The target was a RidA family protein from Actinomycetes: MPAVSDGGVAAVGCVAGADVAQVEQAYLNIATALAGIGGSFDDVAKLTIYVVDWTPDKMALLGEGVTRAVAKLGVDPVKPITLLGVAALGEPDLLVEVEATAVLDAA

The starting binder was a nanobody: QVQLQESGGGLVQAGGSLRLSCAASGSISSIFAMGWYRQAPGKQREFVAISSEDLSAEAGSVKGRFTISRDNAKNTVYLQMNSLEPEDTAVYYCNVRSLIEKYWGQGTQVTVSA

A model of the two together, with the target as the first chain:
């Protein structure tokens, strides 16, 4: 496995932070997508969370990422969750993926 | 089985302060987050604050006036409410979540008089 610091950018401290940052960004991306179709995070009925190499101690990282997103969005983060540990996601550097299922009123 | 015990609500004049607490007891194998919500008469439940193990966040409407804190050893979360205003009048609910379990408290009434 090659070192991550090729090109002068060190990513060594990002492994735990990358999980947290990816959780945060996934929540932010969901909010943006919903706003684009006239909804909000409050319309979310459930979340499905995929975590590469899940272990129970990563629950704290999930909570931290969610808390960062809430600090930016001010929304209710409490939704029904299905969480799955996976071996990999569609890109090598993806560590977390969050999918939302929302129910919006038809126009 | 998880039990939530809320306390600290009451009647206070505008500009005053209250501190709410919520202690969780029972069998919790893993806690995702603890937090506070409120519901004023005739309004929908509103998010107030959330605490994870290492971070806390407050809703934009109360940021700067309310602070959540947490004692992880005792599974207890606190909500310090300063500079209270009449619009803060509501029933405040504690919430505790793990991956597969969610628990709500019975609520504690906070009333802020002008």
């Amino acid at each position: 496995m090659p070192a991550v610091s090729d090109g002068g950018v060190a990513a060594v401290g990002c492994v735990a932070g990358a999980d947290v940052a990816q959780v945060e960004q996934a929540y932010l991306n969901i909010a943006t997508a919903l706003a684009g179709i006239g909804g909000s995070f409050d319309d979310v009925a459930k979340l499905t969370i995929y975590v590469v190499d899940w272990t129970p101690d990563k629950m704290a990282l999930l909570g931290e990422g969610v808390t960062r997103a809430v600090a930016k969005l001010g929304v209710d983060p409490v939704k029904p969750i299905t969480l799955l540990g996976v071996a990999a996601l569609g890109e090598p550097d993806l560590l977390v993926e969050v999918e939302a299922t929302a129910v919006l009123d038809a126009a | 089985q998880v039990q939530l015990q809320e306390s600290g609500g009451g009647l206070v004049q505008a500009g005053g302060s209250l501190r709410l607490s919520c202690a969780a007891s029972g069998s919790i194998s893993s806690i995702f987050a603890m937090g506070w919500y409120r519901q004023a008469p005739g309004k929908q439940r509103e998010f107030v604050a959330i605490s994870s193990e290492d971070l806390s966040a407050e809703a934009g409407s109360v940021k700067g006036r309310f602070t959540i804190s947490r004692d992880n050893a005792k599974n207890t979360v606190y909500l310090q409410m300063n500079s209270l205003e009449p619009e803060d009048t509501a029933v405040y609910y504690c919430n505790v979540r793990s991956l597969i379990e969610k628990y709500w408290g019975q609520g504690t009434q906070v009333t802020v008089s002008a």

The site combined a target helix, presenting Met59, Gly63, Thr67 and Val70, with a loop carrying Asp76, Pro77 and Val78 and a strand carrying Ile81 and Leu83. The nanobody's CDR1 and CDR2 loops lay against the helix, while CDR3 reached target Met59, Val78 and Leu83. In the binder's framework, Phe47 rested on target Val70, Val75 and Asp76, and that aspartate formed a hydrogen bond with binder Tyr37 and a salt bridge with binder Arg45.

Residues are numbered sequentially along each chain, without an antibody numbering scheme. All structures and outcomes here were predicted by a model, not measured, and real binding may differ. Each trial changed the best binder so far, called the template.

Trial 1 changed leucine 99 to phenylalanine and isoleucine 100 to valine, both in CDR3. Leu99 had touched target Met59 and Leu83, while Ile100 had no consistent partner. Computed binding went down. The variant could not be placed reliably on the target, so no contacts explained the loss.

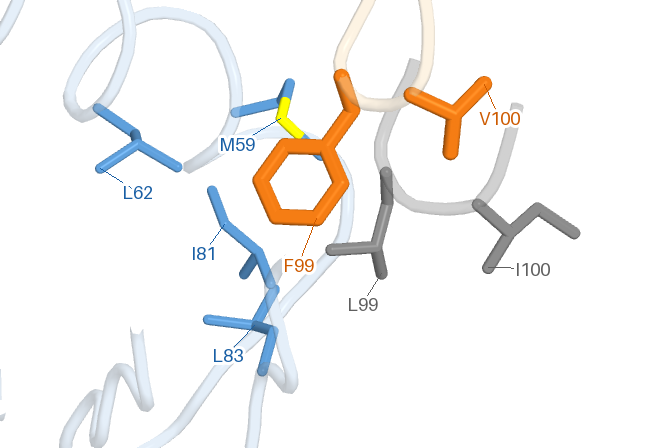
Leucine 99 to phenylalanine and isoleucine 100 to valine, with old side chains gray, new ones orange and target residues, including Met59 and Leu83, blue. Throughout, dashed lines are the polar contacts of just the one model drawn; a bond that most other predictions lack is treated as absent in the text.

Trial 2 changed isoleucine 50 to tryptophan and leucine 55 to lysine in CDR2. Ile50 had rested on target Val70, and Leu55 along target Glu64, Thr67 and Arg68. Predicted affinity decreased, and the binder's position became uncertain. Tryptophan may have been too bulky, or lysine a poor replacement for leucine's nonpolar surface.

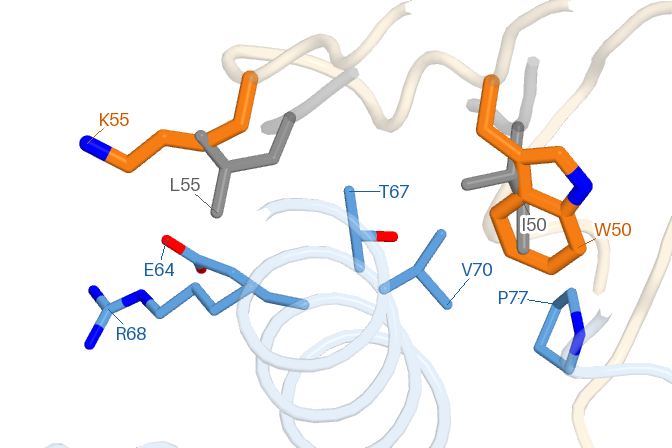
Isoleucine 50 to tryptophan and leucine 55 to lysine, near target Glu64, Arg68 and Val70.

Trial 3 paired serine 52 to asparagine, in CDR2, with leucine 99 to serine. Ser52 had sat against target Gly63 and hydrogen-bonded to Thr67; Leu99 had contacted target Met59 and Leu83. Computed binding fell, with no dependable model of the complex. Crowding at 52 and lost hydrophobic contact at 99 were both plausible causes.

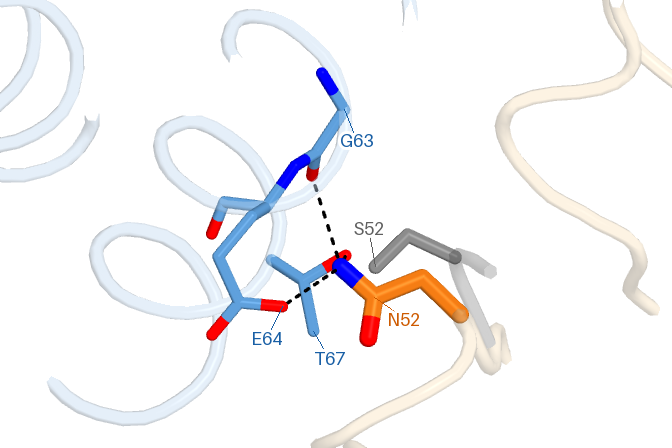
Serine 52 to asparagine, beside target Gly63, Glu64 and Thr67.

In trial 4, the substitutions were serine 30 to valine, in CDR1, and leucine 99 to tyrosine. Ser30 had only grazed target Met59, one of Leu99's partners. Predicted affinity went down and the binding geometry was unresolved. Tyrosine's hydroxyl may have suited the nonpolar patch poorly, although the valine could also have contributed.

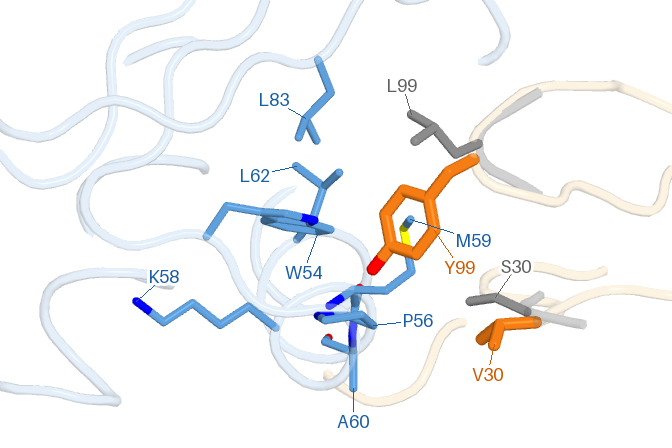
Serine 30 to valine and leucine 99 to tyrosine, overlaid on the template's pose near target Met59 and Leu83.

Trial 5 changed alanine 57 to aspartate in CDR2 and arginine 97 to glutamate in CDR3. Ala57 had touched target Val70 and Ala71; Arg97 had lain on target Val78 and hydrogen-bonded to the Lys79 backbone. The pair lowered computed binding. No trustworthy pose emerged, but both acids would probably have faced nonpolar surface, where shedding water is costly for a charge.

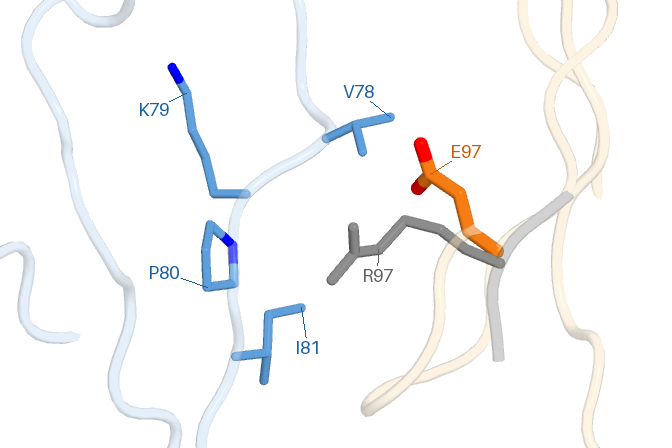
Arginine 97 to glutamate, overlaid on the template's pose beside target Val78 and Lys79.

Trial 6 combined serine 52 to alanine with alanine 57 to leucine. The serine had met target Gly63 and Thr67, and the alanine target Val70 and Ala71. Predicted affinity decreased, leaving the binder without a clear placement. Removing the serine's hydrogen-bonding hydroxyl may have mattered, as may forcing a larger residue against the helix.

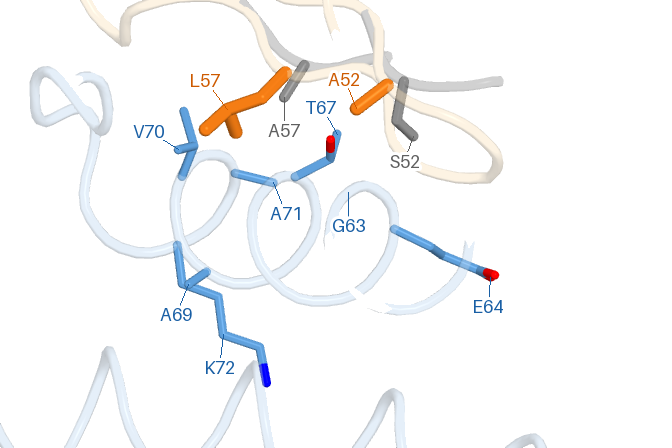
Serine 52 to alanine and alanine 57 to leucine, overlaid on the template's pose near target Thr67, Val70 and Ala71.

Trial 7 changed phenylalanine 32 to isoleucine, in CDR1, and leucine 99 to isoleucine. Phe32 had covered target Met59 and Gly63, sharing Met59 with binder Leu99. Computed binding went down, and the complex was too uncertain to read. Since both positions stayed hydrophobic, shape probably mattered at one or both.

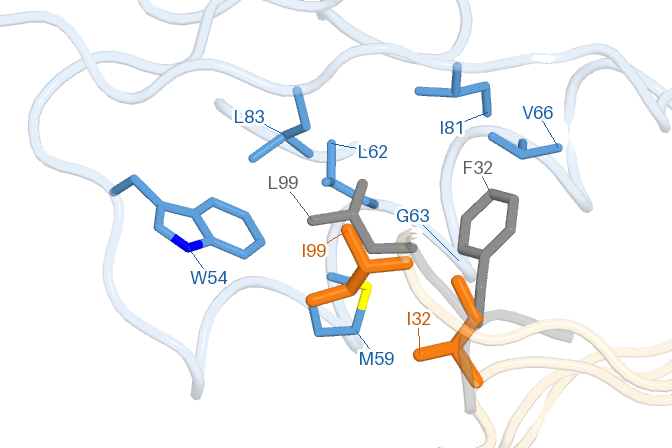
Phenylalanine 32 and leucine 99 each changed to isoleucine, around target Met59, Gly63 and Leu83.

Trial 8 made three substitutions: phenylalanine 32 to histidine, serine 52 to tyrosine and serine 56 to aspartate. Phe32 and Ser52 had both contacted target Gly63, while Ser56, in CDR2, had brushed target Thr67. Predicted affinity fell. Without a reliable pose the cause stayed open, though tyrosine may not have fitted so close to the helix.

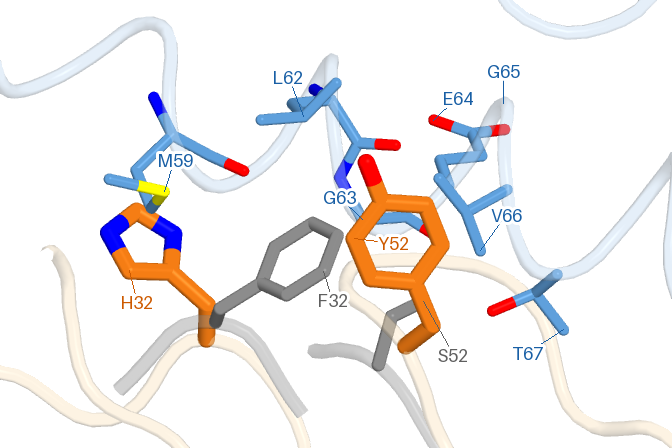
Phenylalanine 32 to histidine and serine 52 to tyrosine, overlaid on the template's pose near target Met59, Gly63 and Thr67.

Trial 9 changed phenylalanine 32 to tryptophan and alanine 33 to leucine in CDR1. Phe32 had touched target Met59 and Gly63, and Ala33 had made no lasting contact. Computed binding went up, and this variant became the template. Trp32 spread across target Met59, Leu62, Gly63, Val66 and Ile81 and hydrogen-bonded to the Met59 backbone. Leu33 only skimmed target Gly63 and Thr67, and binder Leu55 lost contact with target Arg68. The larger ring, bridging helix and strand, was the likelier contributor, but neither substitution was tested alone.

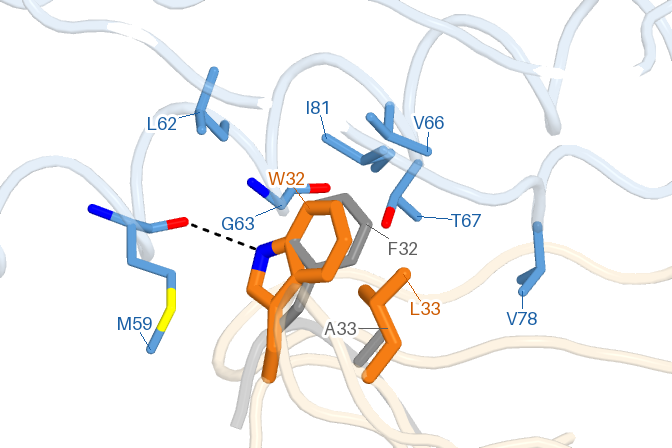
Phenylalanine 32 to tryptophan and alanine 33 to leucine, with target Met59, Leu62, Val66 and Ile81.

Trial 10 paired isoleucine 50 to threonine with lysine 102 to glutamine, in CDR3. In this template Ile50 had touched target Val70 and Pro77, and Lys102 target Val78. Predicted affinity increased, so both were kept. Thr50 retained only Pro77, and Gln102 scarcely reached Val78. Elsewhere, binder Ser30 met target Met59, binder Phe47 met target Pro77, and binder Ser52 hydrogen-bonded to target Thr67. The smaller side chains may have let their neighbours settle closer.

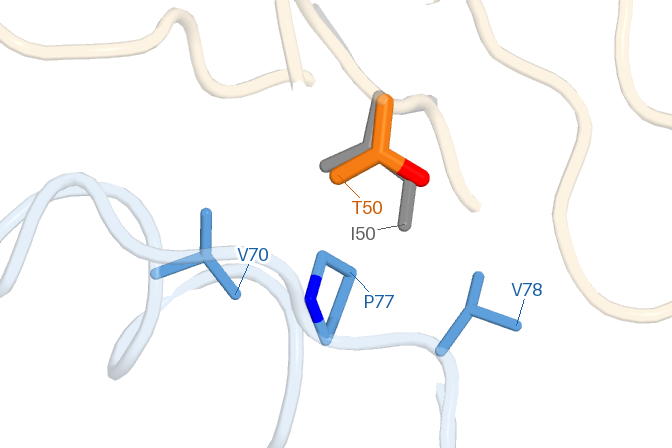
Isoleucine 50 to threonine, near target Val70, Pro77 and Val78.

Trial 11 changed only isoleucine 31 to serine, in CDR1, where Ile31 had lightly touched target Met59. Computed binding dropped sharply. Ser31 itself contacted target Met59 and Ala60, but binder Ser30 and Trp32 both lost their hold on Met59. The isoleucine may therefore have shaped the loop: a residue can matter while hardly touching the target.

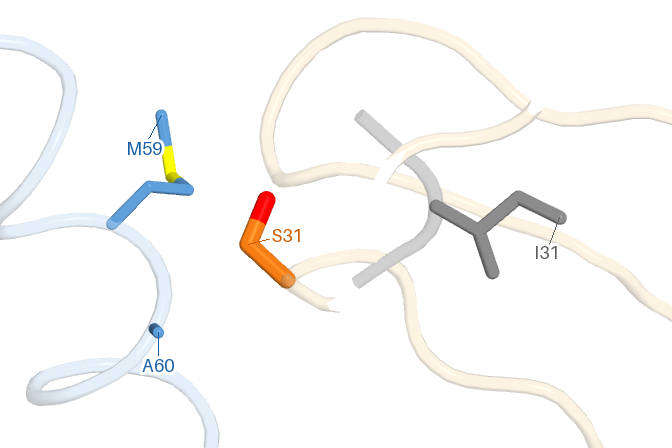
Isoleucine 31 to serine beside target Met59 and Ala60, with the old binder overlaid on the new pose.

Trial 12 changed leucine 99 to threonine. Leu99 had by now been lying against target Trp54 and Met59. A large decrease in predicted affinity followed. Thr99 kept only Met59, and the hydrogen bonds from binder Trp32 and Ser52 disappeared. Threonine was probably too short and polar for this hydrophobic patch.

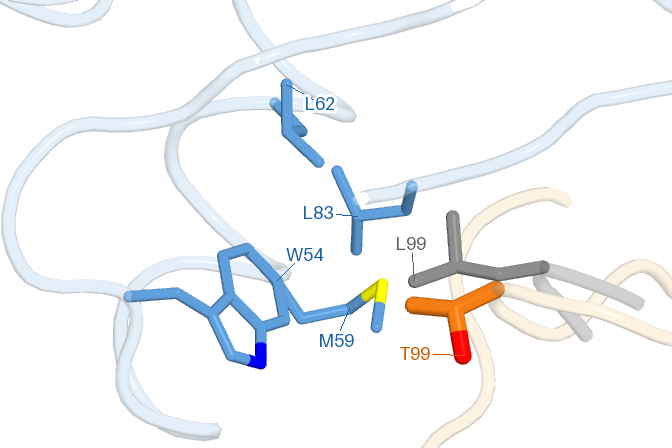
Leucine 99 to threonine, near target Trp54, Met59 and Leu83.

Trial 13 combined leucine 33 to glutamate, serine 56 to phenylalanine and glutamine 102 to leucine. Leu33 had settled on target Pro77, while Ser56 and Gln102 had grazed target Thr67 and Val78, respectively. Computed binding went down steeply. All three new residues made only marginal contact. Binder Leu99 gained target Leu83, but the binder's Ser30 contact and its Trp32 and Ser52 hydrogen bonds were lost. A charge at 33, near target Val66 and Pro77, was a plausible but unisolated cause.

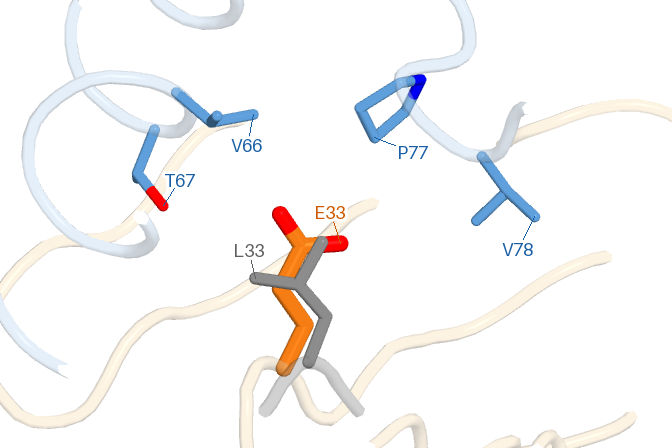
Leucine 33 to glutamate, near target Val66, Thr67 and Pro77.

Trial 14 changed threonine 50 to arginine and arginine 97 to lysine. Thr50 had touched target Pro77, and Arg97 target Val78 and the Lys79 backbone. Predicted affinity decreased greatly. Arg50 formed a salt bridge with target Asp76, and binder Gly60 a backbone hydrogen bond with target Gly74, while Lys97 kept only Val78. However, binder Ser30, Tyr37 and Phe47 lost packing against target Met59, Asp76 and Pro77, respectively. The long arginine may have disturbed more than its salt bridge repaid.

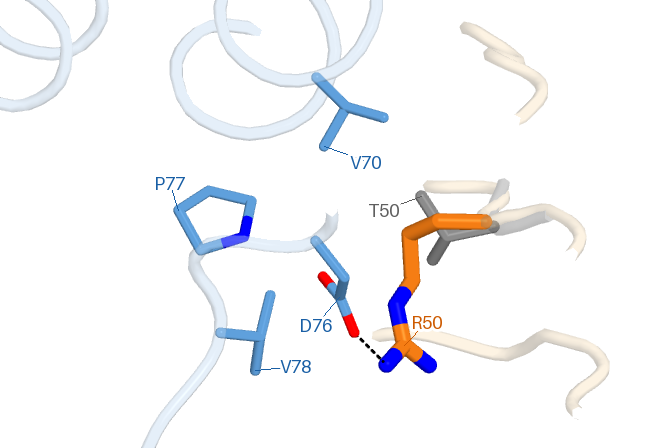
Threonine 50 to arginine, near target Val70, Asp76 and Pro77.

Trial 15 changed arginine 97 to methionine, replacing the residue that had lain on target Val78 and bonded to the Lys79 backbone. Computed binding rose, and Met97 joined the template. It kept the Val78 contact without the hydrogen bond, and binder Gln102 closed onto Val78 too. An uncharged, flexible chain probably suited that valine better. The binder's Ser30 contact and its Trp32 and Ser52 hydrogen bonds vanished here as well, suggesting that those losses alone had not caused the earlier drops.

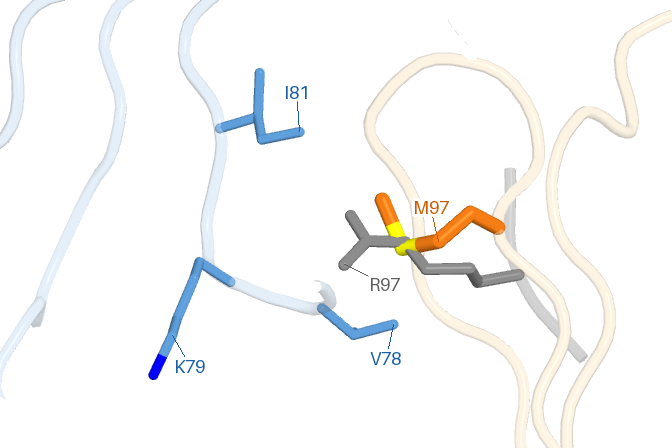
Arginine 97 to methionine, beside target Val78, Lys79 and Ile81.

Trial 16 paired leucine 55 to isoleucine with leucine 99 to phenylalanine. Leu55 had contacted target Glu64, Thr67 and Arg68, and Leu99 target Met59. Predicted affinity was essentially unchanged, and the template stayed. Ile55 kept the same partners, while Phe99 only brushed Met59, so the ring apparently found no extra surface to cover.

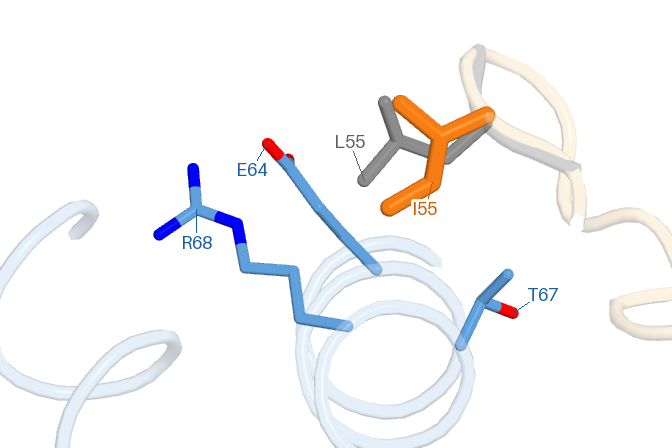
Leucine 55 to isoleucine, beside target Glu64, Thr67 and Arg68.

Trial 17 changed serine 30 to glycine, leucine 99 to phenylalanine and isoleucine 100 to valine. Ser30 had grazed target Met59, Leu99 had rested on it, and Ile100 had touched target Ile81. Computed binding went up, and all three were kept. Gly30 remained peripheral, but Phe99 covered target Trp54, Pro56 and Met59, Val100 reached target Ile81 and Leu83, and binder Asn95 gained target Val78. The same two CDR3 substitutions had lowered predicted affinity in trial 1, so their value apparently depended on Gly30, the changes accumulated since, or both.

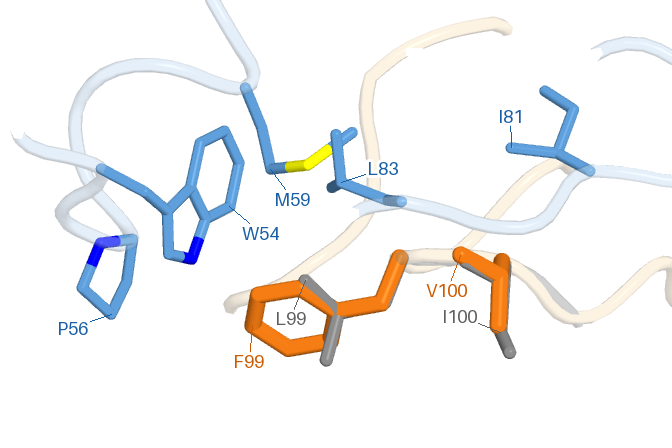
Leucine 99 to phenylalanine and isoleucine 100 to valine, with target Trp54, Pro56, Met59, Ile81 and Leu83.

That variant was the best overall, with a confidently modelled interface and computed binding far above the start. It carried Gly30, Trp32, Leu33, Thr50, Met97, Phe99, Val100 and Gln102: QVQLQESGGGLVQAGGSLRLSCAASGSISGIWLMGWYRQAPGKQREFVATSSEDLSAEAGSVKGRFTISRDNAKNTVYLQMNSLEPEDTAVYYCNVMSFVEQYWGQGTQVTVSA

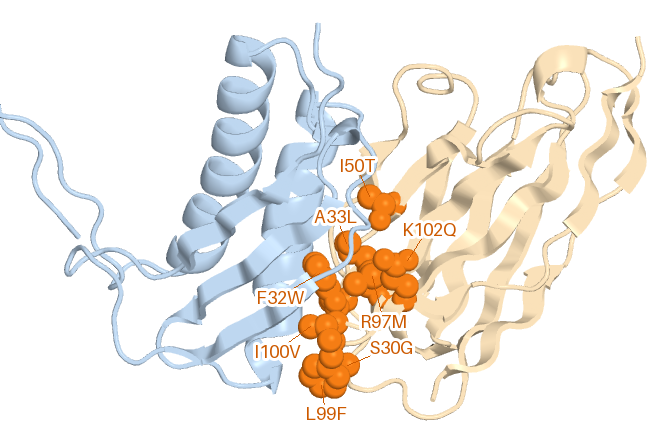
The final complex, with the target pale blue, the binder pale orange and side chains that differ from the start as orange spheres.

Against this target, the predictions favored well-fitted nonpolar contact. They favored tryptophan at binder position 32, spanning target Met59, Val66 and Ile81, with leucine at 33 on target Pro77 and isoleucine retained at 31. In CDR3 they favored uncharged methionine at 97 on target Val78 and, in the final context, phenylalanine at 99 by target Trp54 with valine at 100 on the strand. Along the helix, the preferred binder had small residues at 50, 52 and 57 and an aliphatic one at 55, while its framework Tyr37 and Phe47, never varied, held the target's Asp76 loop.

The predictions disfavored small polar residues at binder positions 31 and 99. They also went against bulk at 50, 52 or 57 and acids at 33, 57 or 97, although those were only tried alongside other substitutions.